Mutating a minibinder against a GIY-YIG domain-containing protein

The target sequence, from a GIY-YIG domain-containing protein, is: MVYVYLLECKDGSLYTGIANDLNKRIREHRTGRGAKYTRGRGPLHLRYVELQLDKGDALRREREIKKMSRRQKLLLLETLCLLPDADAGS

The starting binder, 67 residues long, is: SEAEKKRLKKKVIKAIIEALKEGFIPPRPPRGFVLPGKIVAFKSLESDPELKALVDEYLEVYKEAAQ

This is the structural model for those sequences.
């Protein structure tokens, strides 16, 4: 299982990434051991997370999100689903 | 499947709780991120004690982070 996540940099930009261990990866970013894009752009904050069943699905989702405009990404943040059953009525 | 959906969401909730505890989420994040404002059915909480416990823990940790 692979997490797909968005980090907010100090300038408000959103970085998209994937990881097997989300919090370990965020810690790497915050200590300068992550992606080049996030280096020196902290404090980094987690703004979105979802879980994909395998790496192939996670890579496809990551590419899809990276193509989104900032407005589309902000709308995505509003869809964060912490409960398993958003469609219990259907 | 629905069982897989539940399992995935429980893992996501656990990861968010850990992120809250480590300070990776700002103390007063936007409403959509920290509130499960998409809580659409409490019936799943009634039938899944593990999920209920996770949601209760998330809400408690979030309250402390928002202080």
């Amino acid at each position: 299982m692979v997490y797909v996540y968005l980090l907010e940099c100090k300038d408000g930009s959103l970085y998209t990434g994937i990881a097997n261990d989300l919090n370990k990866r965020i810690r790497e970013h915050r200590t300068g051991r992550g992606a080049k894009y996030t280096r020196g752009r902290g404090p980094l904050h987690l703004r979105y997370v979802e879980l994909q069943l395998d790496k192939g699905d996670a890579l496809r989702r990551e590419r899809e999100i990276k193509k989104m405009s900032r407005r589309q990404k902000l709308l995505l943040l509003e869809t964060l689903c912490l409960l398993p059953d958003a469609d219990a009525g259907s | 499947s629905e069982a897989e959906k539940k399992r995935l969401k429980k893992k996501v909730i656990k990861a968010i709780i850990e992120a809250l505890k480590e300070g990776f989420i700002p103390p007063r994040p936007p409403r959509g991120f920290v509130l499960p404002g998409k809580i659409v059915a409490f019936k799943s909480l009634e039938s899944d004690p593990e999920l209920k416990a996770l949601v209760d823990e998330y809400l408690e940790v979030y309250k402390e982070a928002a202080q």

The site spans a target helix carrying Asn23, Ile26, Arg27 and Arg30, a strand running from His45 to Gln52, and the C-terminal region from Glu78 onward. The binder meets it mainly with its first helix and the following loop. All structures and outcomes here are computed, and none has been checked by experiment. Every mutation is in the binder, and each mutant is compared with the best design so far, called the baseline.

Ala41Ser changes a residue in the second strand that only grazes target Ala88. The prediction for Ala41Ser is probably no real difference in affinity. Serine finds no lasting partner, which suggests that its hydroxyl has little to do here. The starting design remains the baseline.

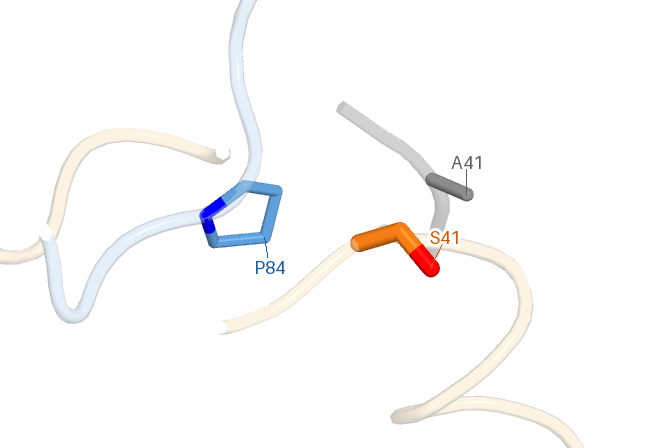
Ala41Ser near target Pro84, with the old binder overlaid on the new pose, the old side chain gray, the new one orange and target residues blue. The close-ups each come from a single predicted structure, whose polar contacts are dashed; the text follows the consensus of the predictions, so the two can differ.

Glu22Gln and Phe24His come together. Glu22 forms a salt bridge with target Arg27, while Phe24 lies against target Asn23, Ile26, Arg27 and Arg30 and pairs its backbone with Leu46. Predicted binding, given these mutations, drops. The mutant cannot be placed reliably on the target. Losing the charge, the hydrophobic ring or both could be responsible.

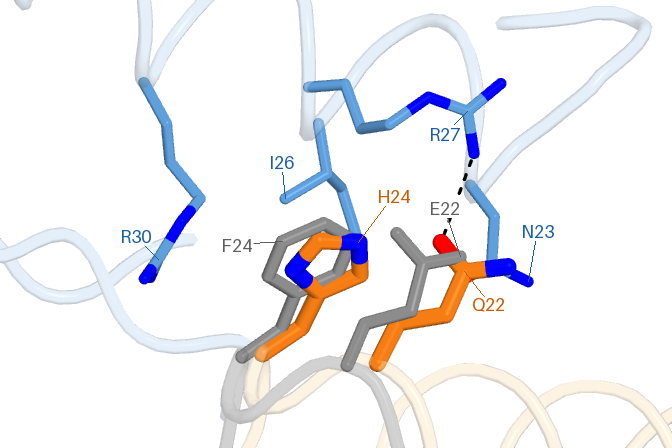
Glu22Gln and Phe24His with target Asn23, Ile26, Arg27 and Arg30.

Ala19Ser alters a first-helix residue joined to target Asn23 by a backbone hydrogen bond. Its computed effect on binding, judged against the baseline, is a reduction. No dependable pose emerges, so contacts cannot explain the loss, though a hydroxyl may fit poorly near target Leu22, Ile26 and Leu46.

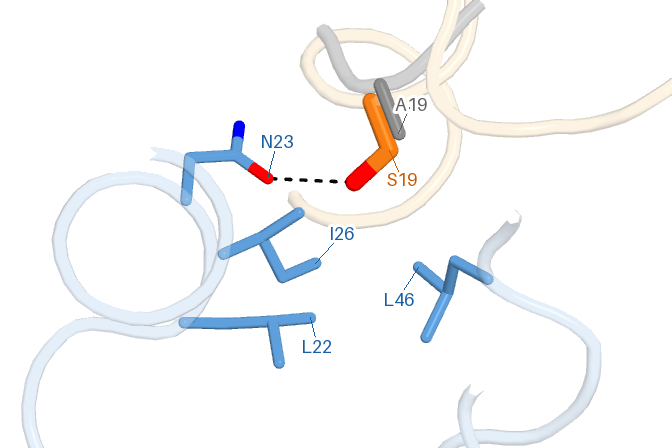
Ala19Ser with target Leu22, Asn23, Ile26 and Leu46.

Pro36Asn, in the loop after the first strand, is paired with Leu59Lys in the third helix. Neither original residue touches the target consistently. In the model, the pair seems highly favorable to binding, and this mutant becomes the baseline. Asn36 makes a backbone hydrogen bond with target Leu51 and rests on Leu53, while Lys59 stays free. The binder also shifts, bringing Glu22 to target Arg30 and Phe24 to target Leu7 and Leu44, and giving up some first-helix packing. Asparagine has the backbone NH that proline lacks, which may help strand pairing, although this mutant does not separate the two mutations.

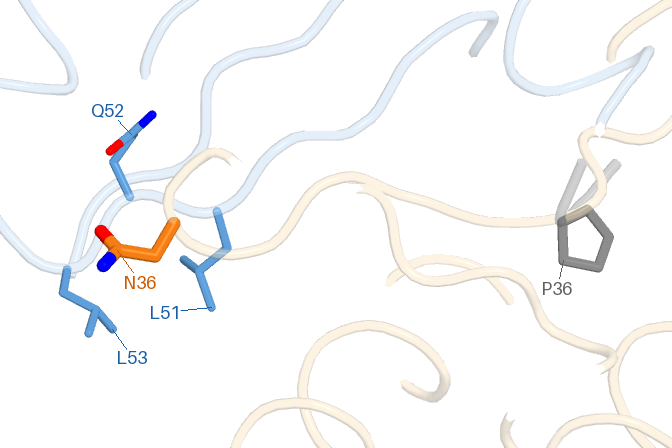
Pro36Asn with target Leu51, Gln52 and Leu53, the old binder overlaid on the new pose.

Val34Trp enlarges a first-strand residue that sits against target Tyr48 and Glu50 and pairs its backbone with Val49 and Leu51. If it is made, the binder is expected to bind far worse. Tryptophan adds a hydrogen bond to target Tyr48 and reaches Leu80, but the backbone bond to Val49 is lost. The bulky ring probably disturbs the strand pairing.

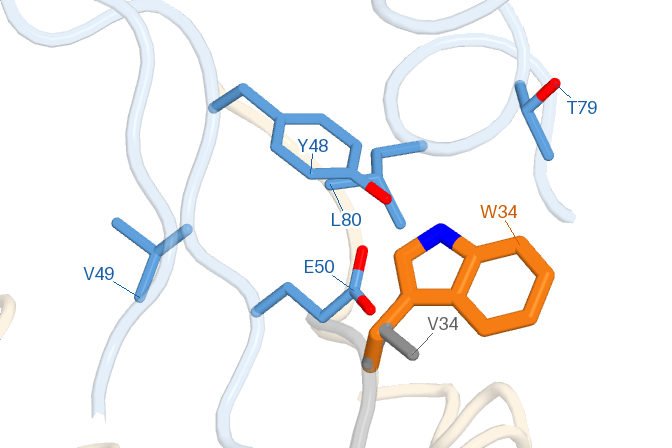
Val34Trp with target Tyr48, Val49, Glu50, Thr79 and Leu80.

Phe33Ile changes the neighboring strand residue, which brushes target Val49 and Leu80. It leaves the design a weaker binder in the prediction. Isoleucine still skims target Leu80, and some packing appears elsewhere, but target Val49 loses both its backbone bond to binder Val34 and its contact with binder Ile16. Weakened pairing is again a plausible cause.

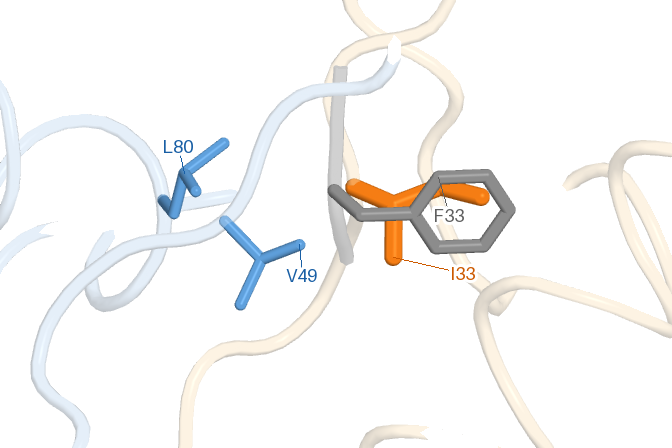
Phe33Ile with target Val49 and Leu80.

Arg28Glu reverses the charge of a loop residue that forms a salt bridge with target Glu78 and leans on Cys81. The predicted result is probably no real change in affinity, so the baseline stands. Glutamate loses the bridge and hardly reaches target Cys81, while binder Glu46 picks up target Ala86. The bridge appears dispensable, perhaps because water competes for its charges.

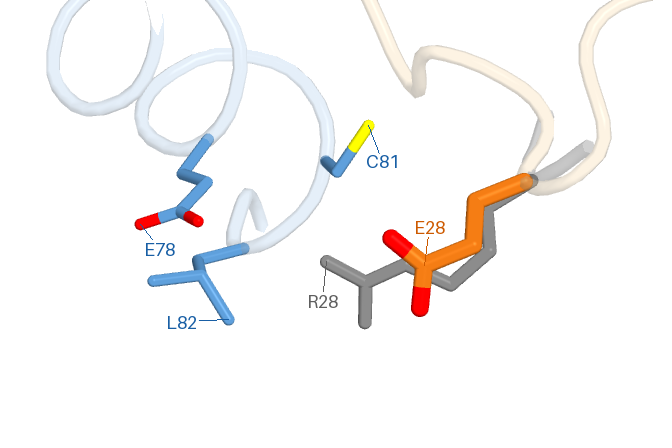
Arg28Glu with target Glu78, Cys81 and Leu82.

Glu22Asp shortens a first-helix residue that now lies against target Arg27 and forms a salt bridge with Arg30. Modelled binding, given Glu22Asp, rises, and the mutation is carried forward. Aspartate keeps the packing on target Arg27, moves the salt bridge there, and makes a backbone hydrogen bond with Arg30. Binder Phe24 also regains target Arg27. The shorter acid may hold that arginine where the ring can meet it.

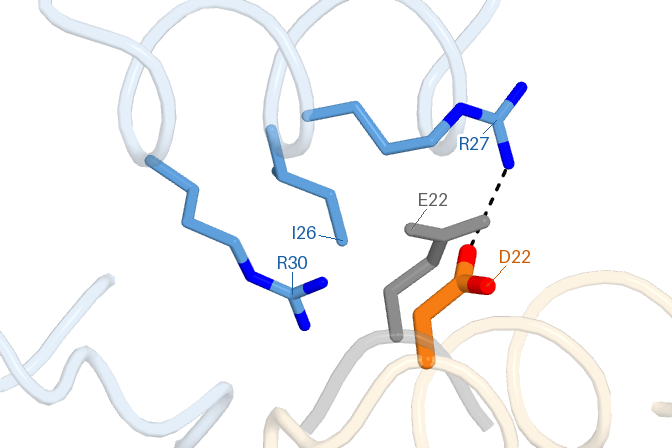
Glu22Asp with target Ile26, Arg27 and Arg30.

Ser1Gln is combined with Asn36Gly. Ser1 has no stable contact, whereas Asn36 bonds to the backbone of target Leu51 and touches Leu53. Their predicted effect on binding is a large reduction. Gln1 remains free, and Gly36 keeps the backbone bond but loses target Leu53. Position 36 is the likelier cause, through lost packing or added flexibility, so the backbone bond alone may be insufficient.

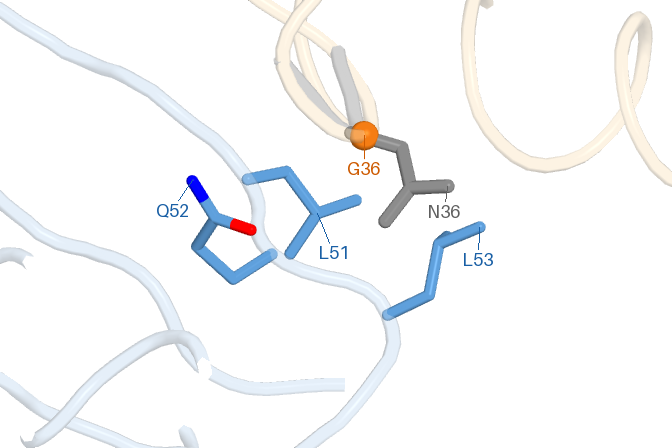
Asn36Gly with target Leu51, Gln52 and Leu53.

Ala15Arg and Val34Ser affect separate patches. Ala15, in the first helix, has a backbone hydrogen bond with target Asn23, and Val34 lies along the target strand from Tyr48 to Leu51. Placed in the baseline, they seem strongly unfavorable to modelled binding. No trustworthy pose results. Arginine may crowd the helix interface, and serine favors strands less than valine does, but the effects cannot be separated.

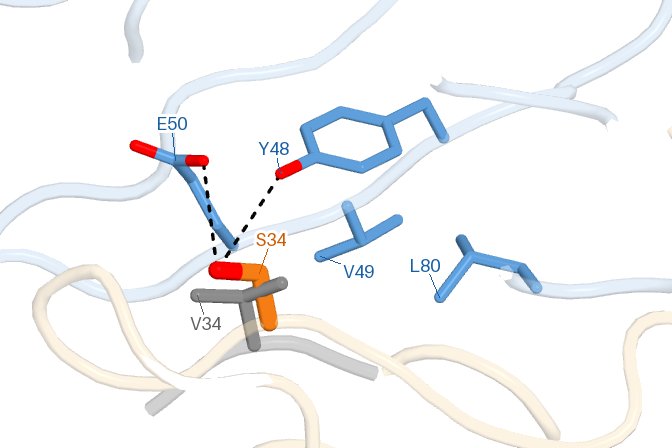
Val34Ser with target Tyr48, Val49, Glu50 and Leu80.

Asn36Leu puts a hydrophobic side chain of similar size where asparagine meets target Leu51 and Leu53. If it is made, the binder is predicted to bind far worse. Its position on the target becomes uncertain. Since leucine also has a backbone NH, asparagine probably contributes something more, such as its polarity or its tolerance of unusual turn geometry.

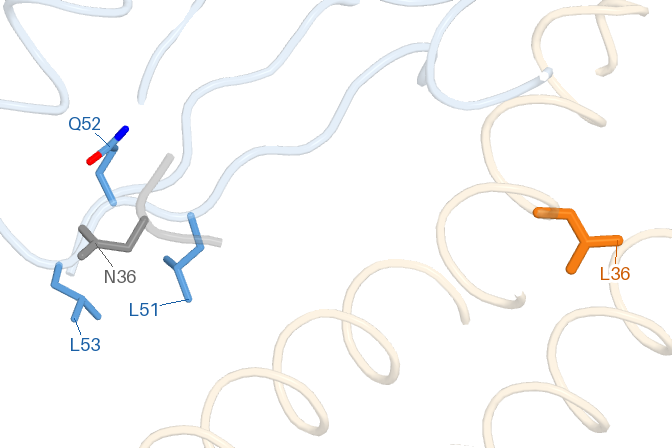
Asn36Leu, overlaid on the earlier design's pose, with target Leu51, Gln52 and Leu53.

Pro26His and Arg28Ile share a loop. Pro26 lightly touches target His45, Leu46 and Arg47, and Arg28 forms its salt bridge with target Glu78. The pair leaves a weaker predicted binder. His26 hydrogen bonds to target Glu8 and Arg47, and Ile28 rests on target Cys81, but binder Pro27 and Phe24 lose target Arg47 and Arg27, respectively. Because the bridge seemed dispensable earlier, disturbed loop packing is the more plausible explanation.

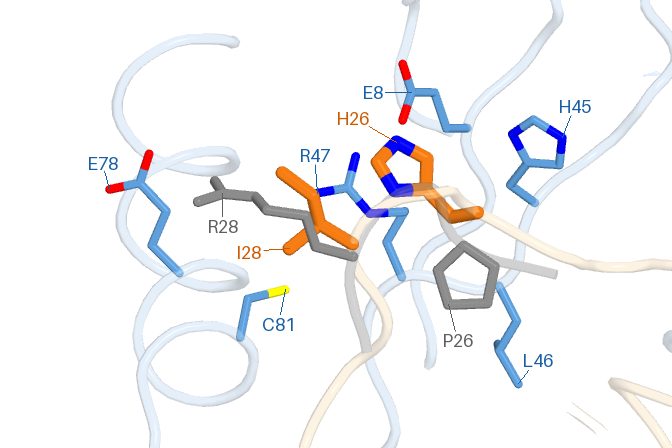
Pro26His and Arg28Ile with target Glu8, His45, Leu46, Arg47, Glu78 and Cys81.

Ala19Gly comes with Pro27Ile. Ala19 grazes target Asn23, Ile26 and Leu46, while Pro27, in the loop, lies against target Arg47. The prediction is probably a large loss in affinity. Gly19 makes a backbone hydrogen bond with target Asn23, Ile27 has no lasting contact, and binder Phe24 loses target Ile26 and Arg27. Both mutations add backbone freedom, so either could loosen this patch.

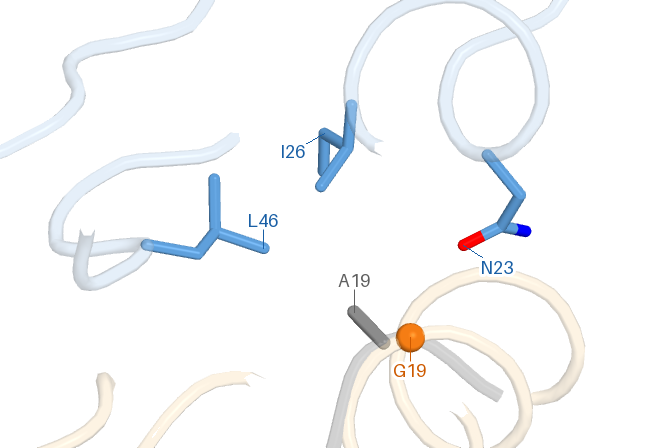
Ala19Gly with target Asn23, Ile26 and Leu46.

Glu18Gln is paired with Ile25Thr. Glu18, in the first helix, touches target Asn23 and forms a salt bridge with Arg27, while Ile25, in the loop, has a backbone hydrogen bond with target His45. Computed binding, given both, rises, and this mutant becomes the baseline. Gln18 keeps only the packing on target Asn23, and Thr25 just brushes target His45. The contacts do not explain the gain, and neither mutation can be credited alone.

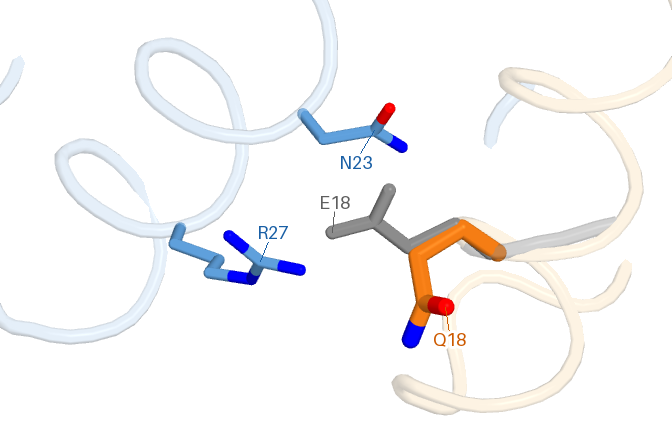
Glu18Gln with target Asn23 and Arg27.

Arg31Lys and Asn36Lys flank the first strand. Arg31 hydrogen bonds to the backbones of target Leu80 and Leu83 and lies against Leu83 and Asp85, while Asn36 meets target Leu51 and Leu53. Their expected effect on binding, judged against the baseline, is a large reduction. No reliable pose is found. The loss fits the other replacements of Asn36, although removing the guanidinium group of Arg31 may also contribute.

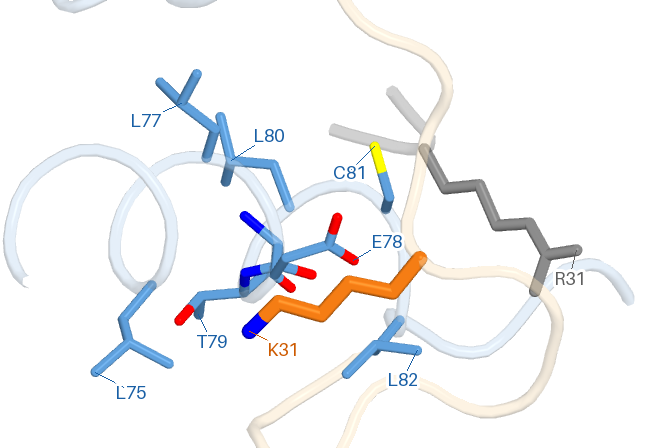
Arg31Lys, overlaid on the earlier design's pose, with target Leu75 and Leu77 through Leu82.

Phe24Tyr is combined with Glu46Arg. Phe24 nestles among target Ile26, Arg27, Arg30 and Leu44 and pairs its backbone with Leu46, while Glu46, in the second helix, skims target Ala86. In the model, the pair seems unfavorable to binding. Tyr24 adds hydrogen bonds to target Arg30 and the Ile26 backbone but loses Arg27. Arg46 bonds to the backbone of target Ala86, and binder Lys59 forms a salt bridge with target Asp87. The new polar contacts may not repay the cost of shedding water.

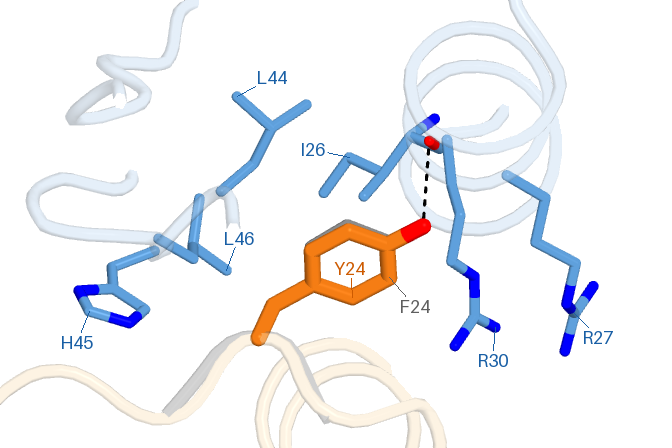
Phe24Tyr with target Ile26, Arg27, Arg30, Leu44, His45 and Leu46.

Glu46Arg alone replaces the glutamate that skims target Ala86. It leaves an about equally good binder by prediction and is not kept. The same contacts with target Ala86 and Asp87 appear, apparently to little effect. This points to Phe24Tyr as the cause of the preceding loss.

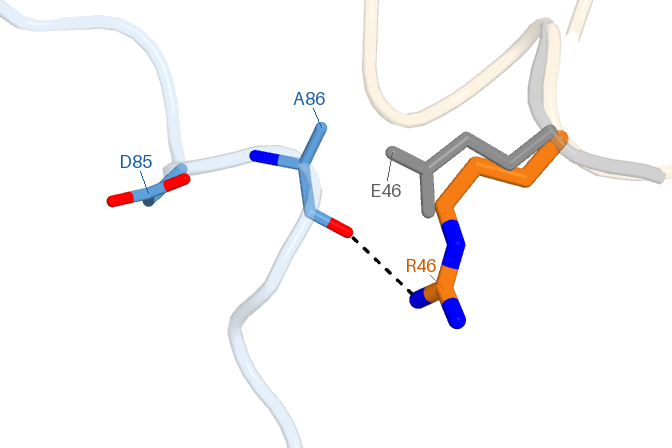
Glu46Arg with target Asp85 and Ala86.

The best design of the series carries Glu18Gln, Glu22Asp, Ile25Thr, Pro36Asn and Leu59Lys. Its interface is modelled with confidence, and it is predicted to bind far better than the start.

Its sequence is: SEAEKKRLKKKVIKAIIQALKDGFTPPRPPRGFVLNGKIVAFKSLESDPELKALVDEYKEVYKEAAQ

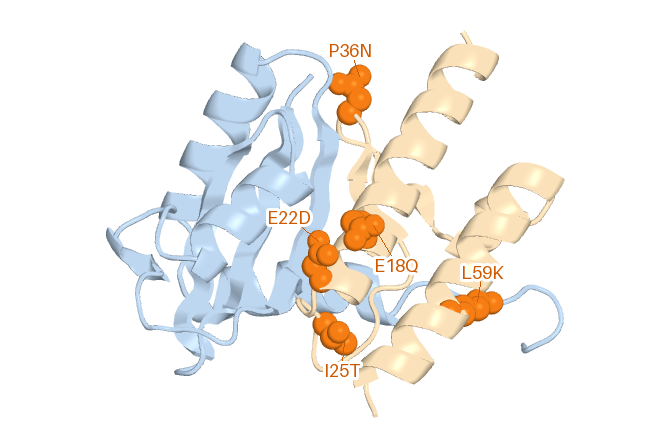
The final complex, with the target pale blue, the binder pale orange and side chains that differ from the start as orange spheres.

Along the target strand, the predictions favor a binder that pairs its backbone with target Val49 and Leu51. On the binder, they prefer phenylalanine at 33, a compact, strand-forming valine at 34 and asparagine at 36. Against the target helix, they favor a short acid at binder position 22 for target Arg27, an unsubstituted phenyl ring at 24, and alanine at 19. Keeping binder Ala15, Pro26, Pro27 and Arg31, and adopting Gln18 with Thr25, is supported only by paired mutations. Binder positions 28, 41 and 46 tolerate the single mutations tried.

The predictions disfavor a bulky ring at binder position 34, an added hydroxyl at 19 or 24, and the tested replacements of Asn36. Extra side-chain hydrogen bonds appear to be a poor trade when they cost strand pairing or the packing around binder Phe24.